The surface covered by this antibody was a stretch of beta strands and their neighboring loops on a DUF3244 domain-containing protein from Bacteroides thetaiotaomicron. It offered exposed hydrophobic side chains and backbone groups, bordered by charged and polar residues. All structures and changes in binding described here came from computation, not experiment.

Target sequence: MYPLNLYYEGSTLFIHANIDLENIIIEVKDSFNKTIYLDLTSIQANNEHVFTLENISSGEYIIEIKSGENYIIGCFIL

Starting antibody Fv: VH: EVQLLESGGRLVQPGGSLTLSCAASGFTFSNNYMSWLRQAPGKGLEWVSGITPTGGTTYYAASVKGRFTISRDNSKNTLYLQMNSLTADDTAVYYCAKDGDDYIATQAFAYWGQGTLVTVSS VL: DIQMTQSPSTLSASVGDRVNITCRASQSIYDVLAWYQQKPGKAPKFLMYKASNLHTGVPSRFSGSGSGTEFTLTISSLQPDDFATYYCQHGTVKTATFGQGTKVEIK

Here is the predicted structure of the unmutated complex.
């Protein structure tokens, strides 16, 4: 079982926790490596963290999620 | 050159209301998260409120939530803070601040105005 | 809520000294920490972000280190211009928290 599932619809991102995720950092970077979203939060199992990116260009984006030493990276295109 | 100029600070009575303004220039205002911060006389820095570039989402410190309202008018390059139900604990210099080029506003505050003083006195 | 605690509250040093200021977070904040300098009657001046990345124009005698819960601001050779109060700060899209400050006094 993956610890989380990532979904995106337009510029809205959904992080579904399959297990309790405590003290995770969620960072989104644009193609110039600029951080455009950063949150430090916890997500209880079977809940979602949802956010919408504002004022962004079309292009490639990277999302990074850290939980202690564990690290998940995704790519999405707007 | 980035410039932020706060205005509207004055003496008000407890329970009163006041609106602060911050005139912004030298950057594309509508692309930037904006924040209000404050510093009570002889005390440290406190973040008060933040607002997304479009104004779609607003954030508040617990000490001001429900009493203060942050807003922006991107056509006028102006940030606002409406302060209601003021108490002596709200006495401070209020600063307008913006993010830097590499990060979002609340992650770090790269540019600050010179501040405007609000005094709440009984 | 994340609390930031600085030490020492006040530090006295001479020009040329190496100065260290510590900032501790109540839980891990990874490397998401900024440092500021403030002189009396002035707005804070941004020094660095992500614990160790110097802001443009900040002298190279300033450096930062740490991750997780403990962070250090170092001034390698204190100059007269460095007399000020220093603040650490953690922030995310939704909130920001400052340390209580460290006043550096030059003897």
């Amino acid at each position: 079982m993956y610890p989380l599932n990532l979904y995106y619809e337009g510029s809205t991102l959904f992080i579904h926790a399959n297990i309790d995720l405590e003290n995770i950092i969620i960072e989104v970077k644009d193609s110039f490596n600029k951080t455009i979203y950063l949150d430090l939060t916890s997500i209880q199992a079977n809940n979602e963290h949802v956010f919408t990116l504002e004022n962004i260009s079309s292009g490639e984006y990277i999302i990074e999620i850290k939980s202690g030493e564990n690290y998940i990276i995704g790519c999405f295109i707007l | 050159e980035v410039q932020l100029l706060e205005s509207g600070g004055r003496l008000v009575q407890p329970g009163g209301s006041l609106t602060l303004s911050c005139a912004a220039s030298g950057f594309t205002f509508s692309n930037n998260y904006m924040s209000w911060l404050r510093q009570a006389p002889g005390k440290g820095l406190e973040w008060v409120s933040g607002i997304t570039p479009t104004g779609g989402t607003t954030y508040y410190a617990a000490s001001v939530k429900g009493r203060f309202t942050i807003s922006r008018d991107n056509s006028k390059n102006t940030l606002y803070l409406q302060m209601n139900s003021l108490t002596a604990d709200d006495t401070a210099v209020y600063y307008c601040a913006k993010d830097g080029d590499d990060y979002i506003a609340t992650q770090a505050f790269a540019y600050w105005g010179q501040g405007t003083l609000v005094t709440v006195s009984s | 809520d994340i609390q930031m605690t600085q030490s020492p509250s006040t530090l006295s040093a001479s020009v040329g000294d190496r100065v260290n200021i510590t900032c501790r977070a109540s839980q891990s904040i990874y490397d998401v920490l900024a440092w500021y300098q403030q002189k009396p009657g002035k707005a804070p001046k941004f020094l660095m972000y992500k614990a160790s990345n110097l802001h443009t124009g900040v002298p190279s005698r300033f450096s930062g280190s740490g991750s997780g819960t403990e962070f250090t601001l170092t001034i390698s050779s204190l100059q007269p211009d460095d007399f000020a109060t220093y603040y650490c700060q953690h922030g995310t899209v939704k909130t920001a928290t400052f340390g209580q400050g460290t006043k550096v006094e030059i003897k």

Antibody residues are marked HC (heavy chain) or LC (light chain), and unmarked residues belong to the target. Numbering runs sequentially along each chain instead of following an antibody scheme. Each candidate was built on, and compared with, the best design so far, called the parent.

## Candidate 1: HC D102L and Q107L

In CDR-H3, HC D102 shared a backbone hydrogen bond with T35, while HC Q107 only grazed T35 and L38. Turning both into leucine was expected to reduce affinity sharply. The complex could no longer be modelled reliably. Losing two polar side chains may have unsettled the loop, though neither mutation was tested alone.

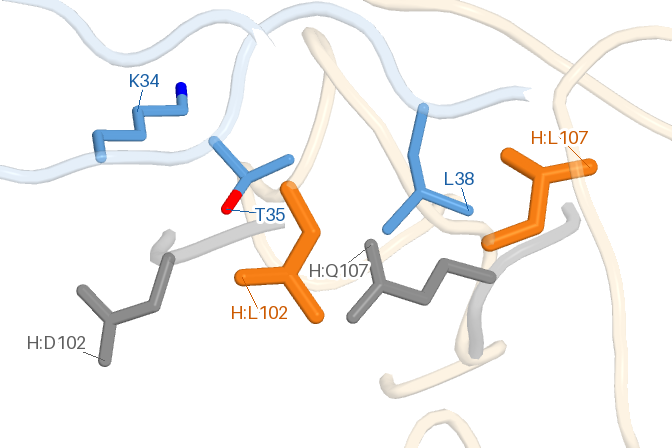
HC D102L and Q107L overlaid on the parent's pose near K34, T35 and L38, with old side chains gray, new ones orange and target residues blue. Throughout, dashed lines are the polar contacts of just the one model drawn; the text goes by what most predictions agree on, which may be fewer bonds.

## Candidate 2: HC T57K

HC T57, in CDR-H2, lay at the fringe of the interface, just brushing E54. Lysine here was expected to reduce affinity greatly, and the starting design stayed the parent. No dependable binding position emerged. A positive charge near a glutamate looks attractive, but the compact threonine may have mattered more for the shape of its loop.

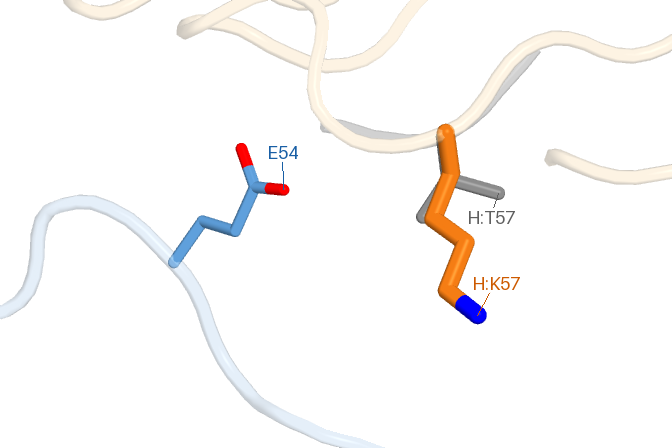
HC T57K superimposed on the parent's pose beside E54.

## Candidate 3: HC T54I

HC T54 rested against E54 and hydrogen-bonded to it through both backbone and side chain. With isoleucine in its place, the expected loss of affinity was large, and the mutation was dropped. The antibody's placement became uncertain. Isoleucine keeps threonine's branching but lacks the hydroxyl, which probably left the glutamate short of a partner.

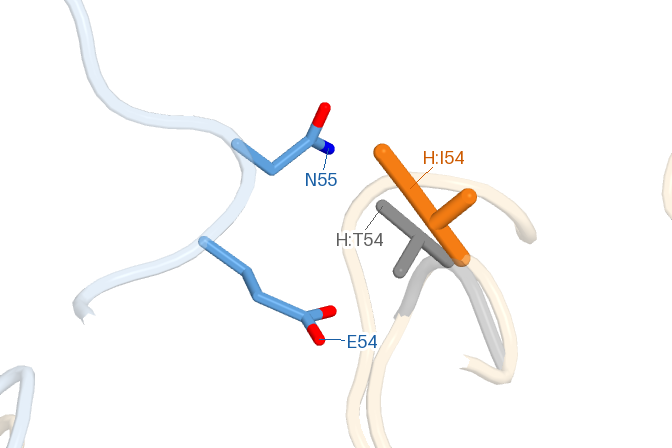
HC T54I laid over the parent's pose near E54 and N55.

## Candidate 4: HC I104R

HC I104 made hydrophobic contact with I36 and Y37 from CDR-H3. Arginine was expected to enhance affinity, and this candidate became the parent.

HC R104 still leaned on I36 and added a backbone-to-backbone hydrogen bond with T35. Elsewhere, LC K94 gained a hydrogen bond to the L40 backbone, while HC N31 lost one to N55. No salt bridge to the arginine appeared, so the benefit may have come from the loop lying better along the strand.

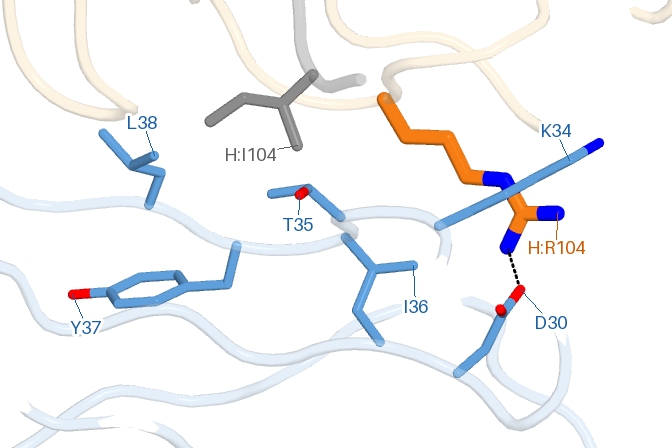
HC I104R with the target's D30 and the stretch from K34 to L38.

## Candidate 5: LC G91S

LC G91, in CDR-L3, had only a glancing contact with L38. Even a step up to serine was expected to reduce affinity severely, so the glycine stayed. The model offered no trustworthy arrangement of the complex. Glycine may have allowed a tight fit or backbone shape needed by its neighbors, LC T92 and LC V93, which lay directly on the target.

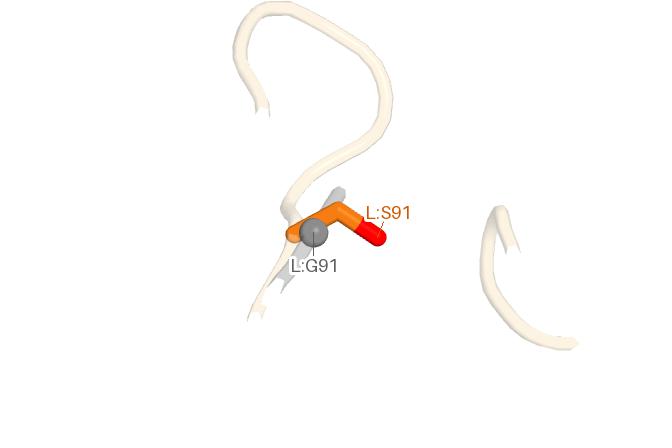
LC G91S overlaid on the parent's pose, with no target residue close enough to be drawn.

## Candidate 6: LC T92D

LC T92 nestled against L38, D39 and L40. Aspartate was expected to reduce affinity by a wide margin and was not kept. The binding position was left unresolved. A likely reason is that the new carboxylate would sit among leucines and beside the like charge of D39.

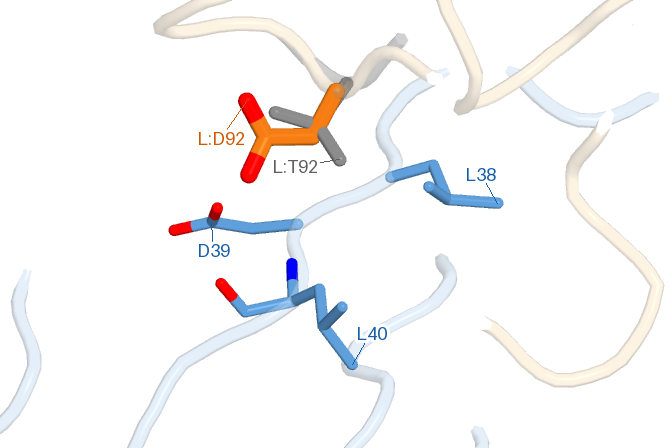
LC T92D superimposed on the parent's pose by L38, D39 and L40.

## Candidate 7: HC G55A and LC Y30Q

HC G55 skimmed E54. LC Y30, in CDR-L1, lay against I25, L40, K66 and G68 and hydrogen-bonded to the backbone of N23, K66 and G68. Alanine and glutamine at these respective positions brought a steep expected drop in affinity, leaving the parent unchanged.

No reliable complex was obtained. Glutamine could hardly replace the broad aromatic surface of tyrosine, but the lost glycine may also have strained CDR-H2.

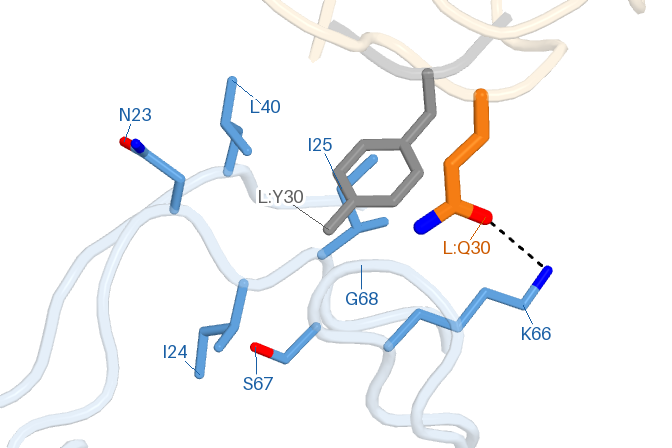
LC Y30Q amid the target's N23 to I25, L40 and K66 to G68.

## Candidate 8: HC T57V and LC I29M

These mutations replaced two marginal contacts, HC T57 with E54 and LC I29 with L40. Together they were expected to reduce affinity greatly, and both were discarded. Neither the valine nor the methionine kept a consistent hold on the target. Such small contact changes did not explain so large an effect.

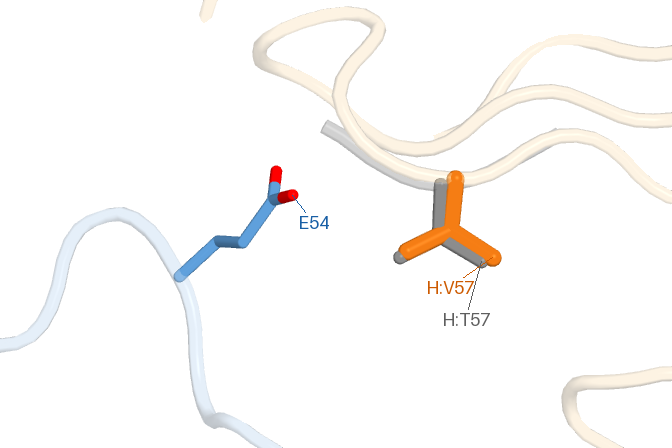
HC T57V near E54.

## Candidate 9: HC T54S and G56A

HC T54 was bonded to and resting on E54, which HC G56 only just reached. Serine and alanine, respectively, were expected to enhance affinity, and the pair joined HC R104 in the new parent.

HC S54 preserved the hydrogen bonds with less surface contact, and HC A56 remained peripheral. HC P53 now pressed against E54, HC D102 against K34 and HC Y103 against T35. The heavy chain may have settled more closely, though the credit could not be divided between the mutations.

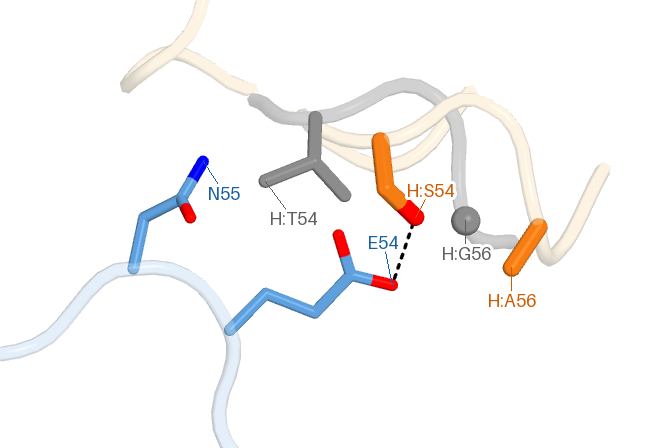
HC T54S and G56A beside E54 and N55.

## Candidate 10: HC R104P and A105G

HC R104 contacted I36 and bonded to the T35 backbone, while HC A105 lay against Y37 and bonded to the L38 backbone. The proline and glycine combination was expected to reduce affinity and was set aside.

HC P104 touched T35, HC G105 merely skimmed I36 and Y37, and both backbone bonds disappeared. HC D102 lost its contact and salt bridge with K34, although the HC D101 backbone gained a bond to that lysine. Proline has no backbone NH to donate and may have broken the pairing with the strand, but the glycine could have contributed.

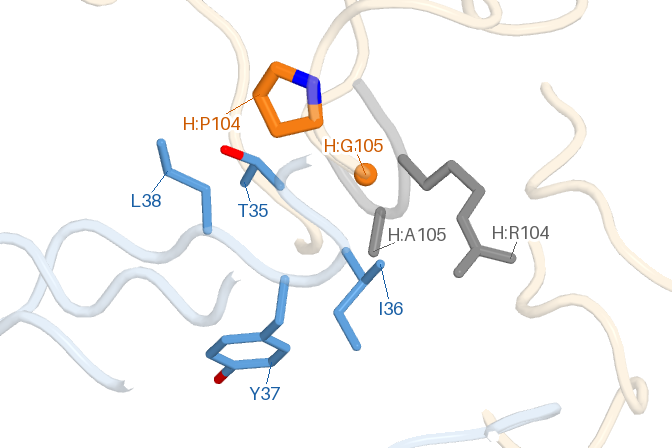
HC R104P and A105G along T35, I36, Y37 and L38.

## Candidate 11: HC Y33F

HC Y33, in CDR-H1, had no persistent contact with the target. Removing its hydroxyl was expected to reduce affinity sharply, so tyrosine was retained. The phenylalanine also stayed out of steady contact, but CDR-H3 suffered: HC D102, HC R104 and HC A105 no longer rested against K34, I36 and Y37, respectively. The hydroxyl may have helped hold that loop in position.

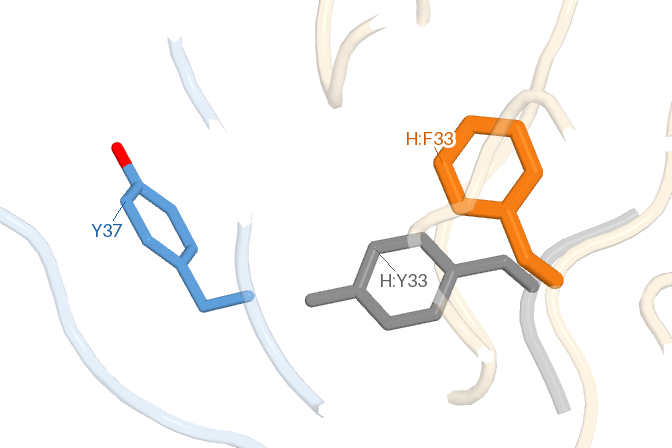
HC Y33F with the target's Y37.

## Candidate 12: HC T52D and LC I29P

HC T52 touched and hydrogen-bonded to E54, and LC I29 now sat against L40. A large reduction in affinity was expected from the aspartate and proline together, and the parent stood. The complex could not be placed with any certainty. Aspartate could have repelled E54, and proline could have distorted CDR-L1 next to LC Y30.

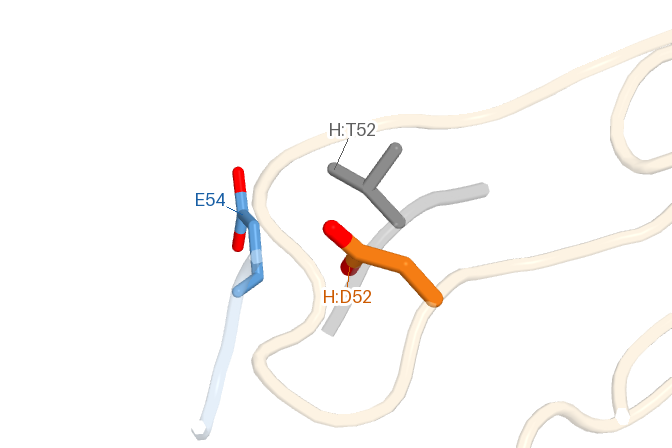
HC T52D next to E54.

## Candidate 13: HC T57N

In this parent, HC T57 made no lasting target contact. Asparagine was expected to reduce affinity heavily and was not carried forward. It brushed E54, while LC K94 lost its bond to the L40 backbone.

Lysine, valine (with a second mutation) and asparagine had now all fared poorly here. The contacts did not show why, but threonine's combination of branching and a hydroxyl may have supported CDR-H2.

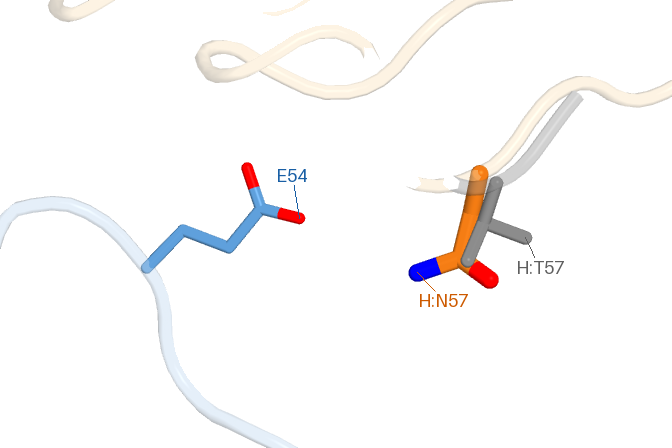
HC T57N in the vicinity of E54.

## Candidate 14: HC S54Y and R104H

HC S54 hydrogen-bonded to E54, and HC R104 engaged I36 and the T35 backbone. Tyrosine and histidine in their places were expected to reduce affinity, so neither was adopted.

HC Y54 kept its backbone bond to E54, touched both E54 and N55, and moved its side-chain bond to N55. HC N31 gained a bond to N55, and the HC A56 backbone gained one to E54. HC H104 still touched I36 but lost the T35 bond. The additions apparently failed to offset the losses, although either mutation could have been responsible.

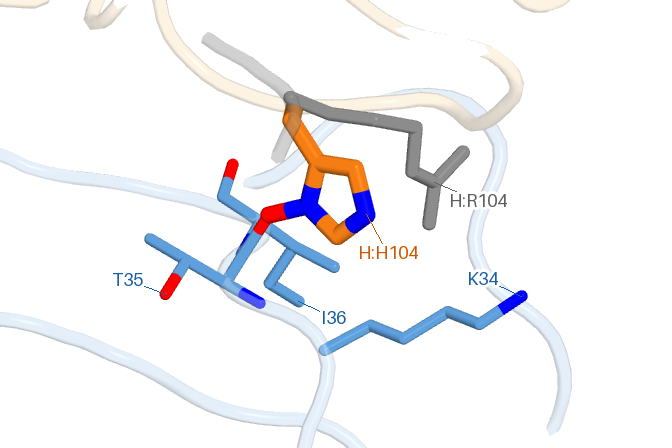
HC R104H near K34, T35 and I36.

## Candidate 15: HC S54T and A105G

HC S54 held E54 through hydrogen bonds, while HC A105 touched Y37 and paired with the L38 backbone. Restoring threonine and trimming the alanine to glycine was expected to enhance affinity, and both mutations were kept.

HC T54 maintained the bonds and again rested against E54. HC G105 gave up the Y37 contact but retained the L38 bond, and in this model HC R104 paired with the backbone of both T35 and Y37. Glycine may have eased that alignment, though its effect was not separated from the threonine's.

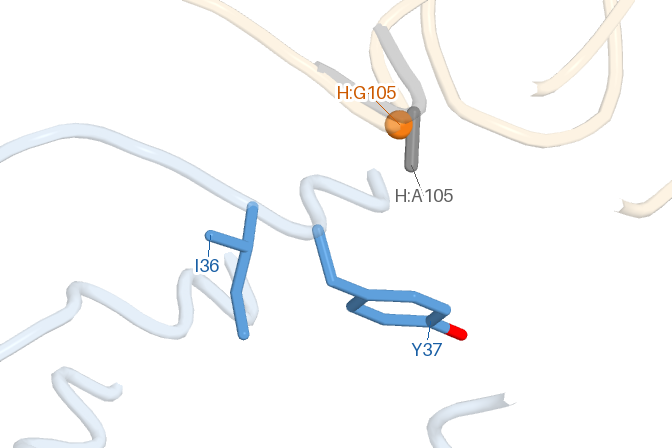
HC A105G beside I36 and Y37.

## What the predictions favored

Candidate 15 was the best design overall, with a confidently modelled interface and a large expected gain in affinity over the start. It carried HC G56A, I104R and A105G, with HC position 54 back at threonine.

Final design: VH: EVQLLESGGRLVQPGGSLTLSCAASGFTFSNNYMSWLRQAPGKGLEWVSGITPTGATTYYAASVKGRFTISRDNSKNTLYLQMNSLTADDTAVYYCAKDGDDYRGTQAFAYWGQGTLVTVSS VL: DIQMTQSPSTLSASVGDRVNITCRASQSIYDVLAWYQQKPGKAPKFLMYKASNLHTGVPSRFSGSGSGTEFTLTISSLQPDDFATYYCQHGTVKTATFGQGTKVEIK

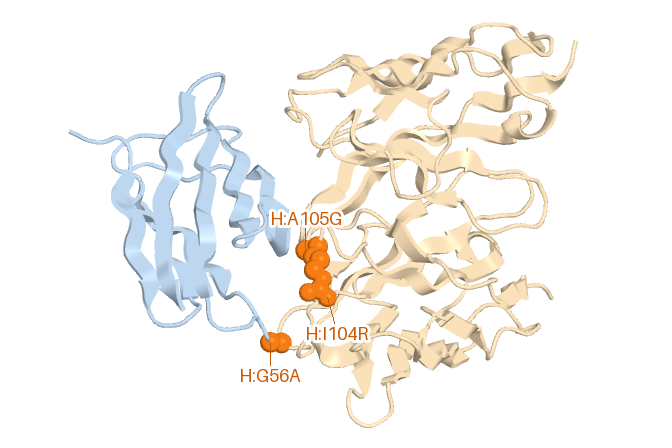
The final complex, with the target pale blue, the antibody pale orange and side chains that differ from the start as orange spheres.

The predictions favored a binder that followed the strand from K34 to L40. HC R104, HC G105 and LC V93 bonded to its backbone, while HC D102 and LC K94 supplied opposite charges for K34 and D39. The hydrophobic patch of I25, L38 and L40 was covered by aromatic LC Y30 and the compact, uncharged LC I29, LC V32 and LC T92. At E54, the preference appeared to be for small hydroxyl-bearing side chains at HC positions 52 and 54.

The predictions argued against acidic residues facing D39 or E54, a purely hydrophobic residue at HC position 54, and probably proline where CDR-H3 paired with the strand. They also favored keeping HC Y33, HC T57 and LC G91, which hardly contacted the target but may have held the binding loops in shape.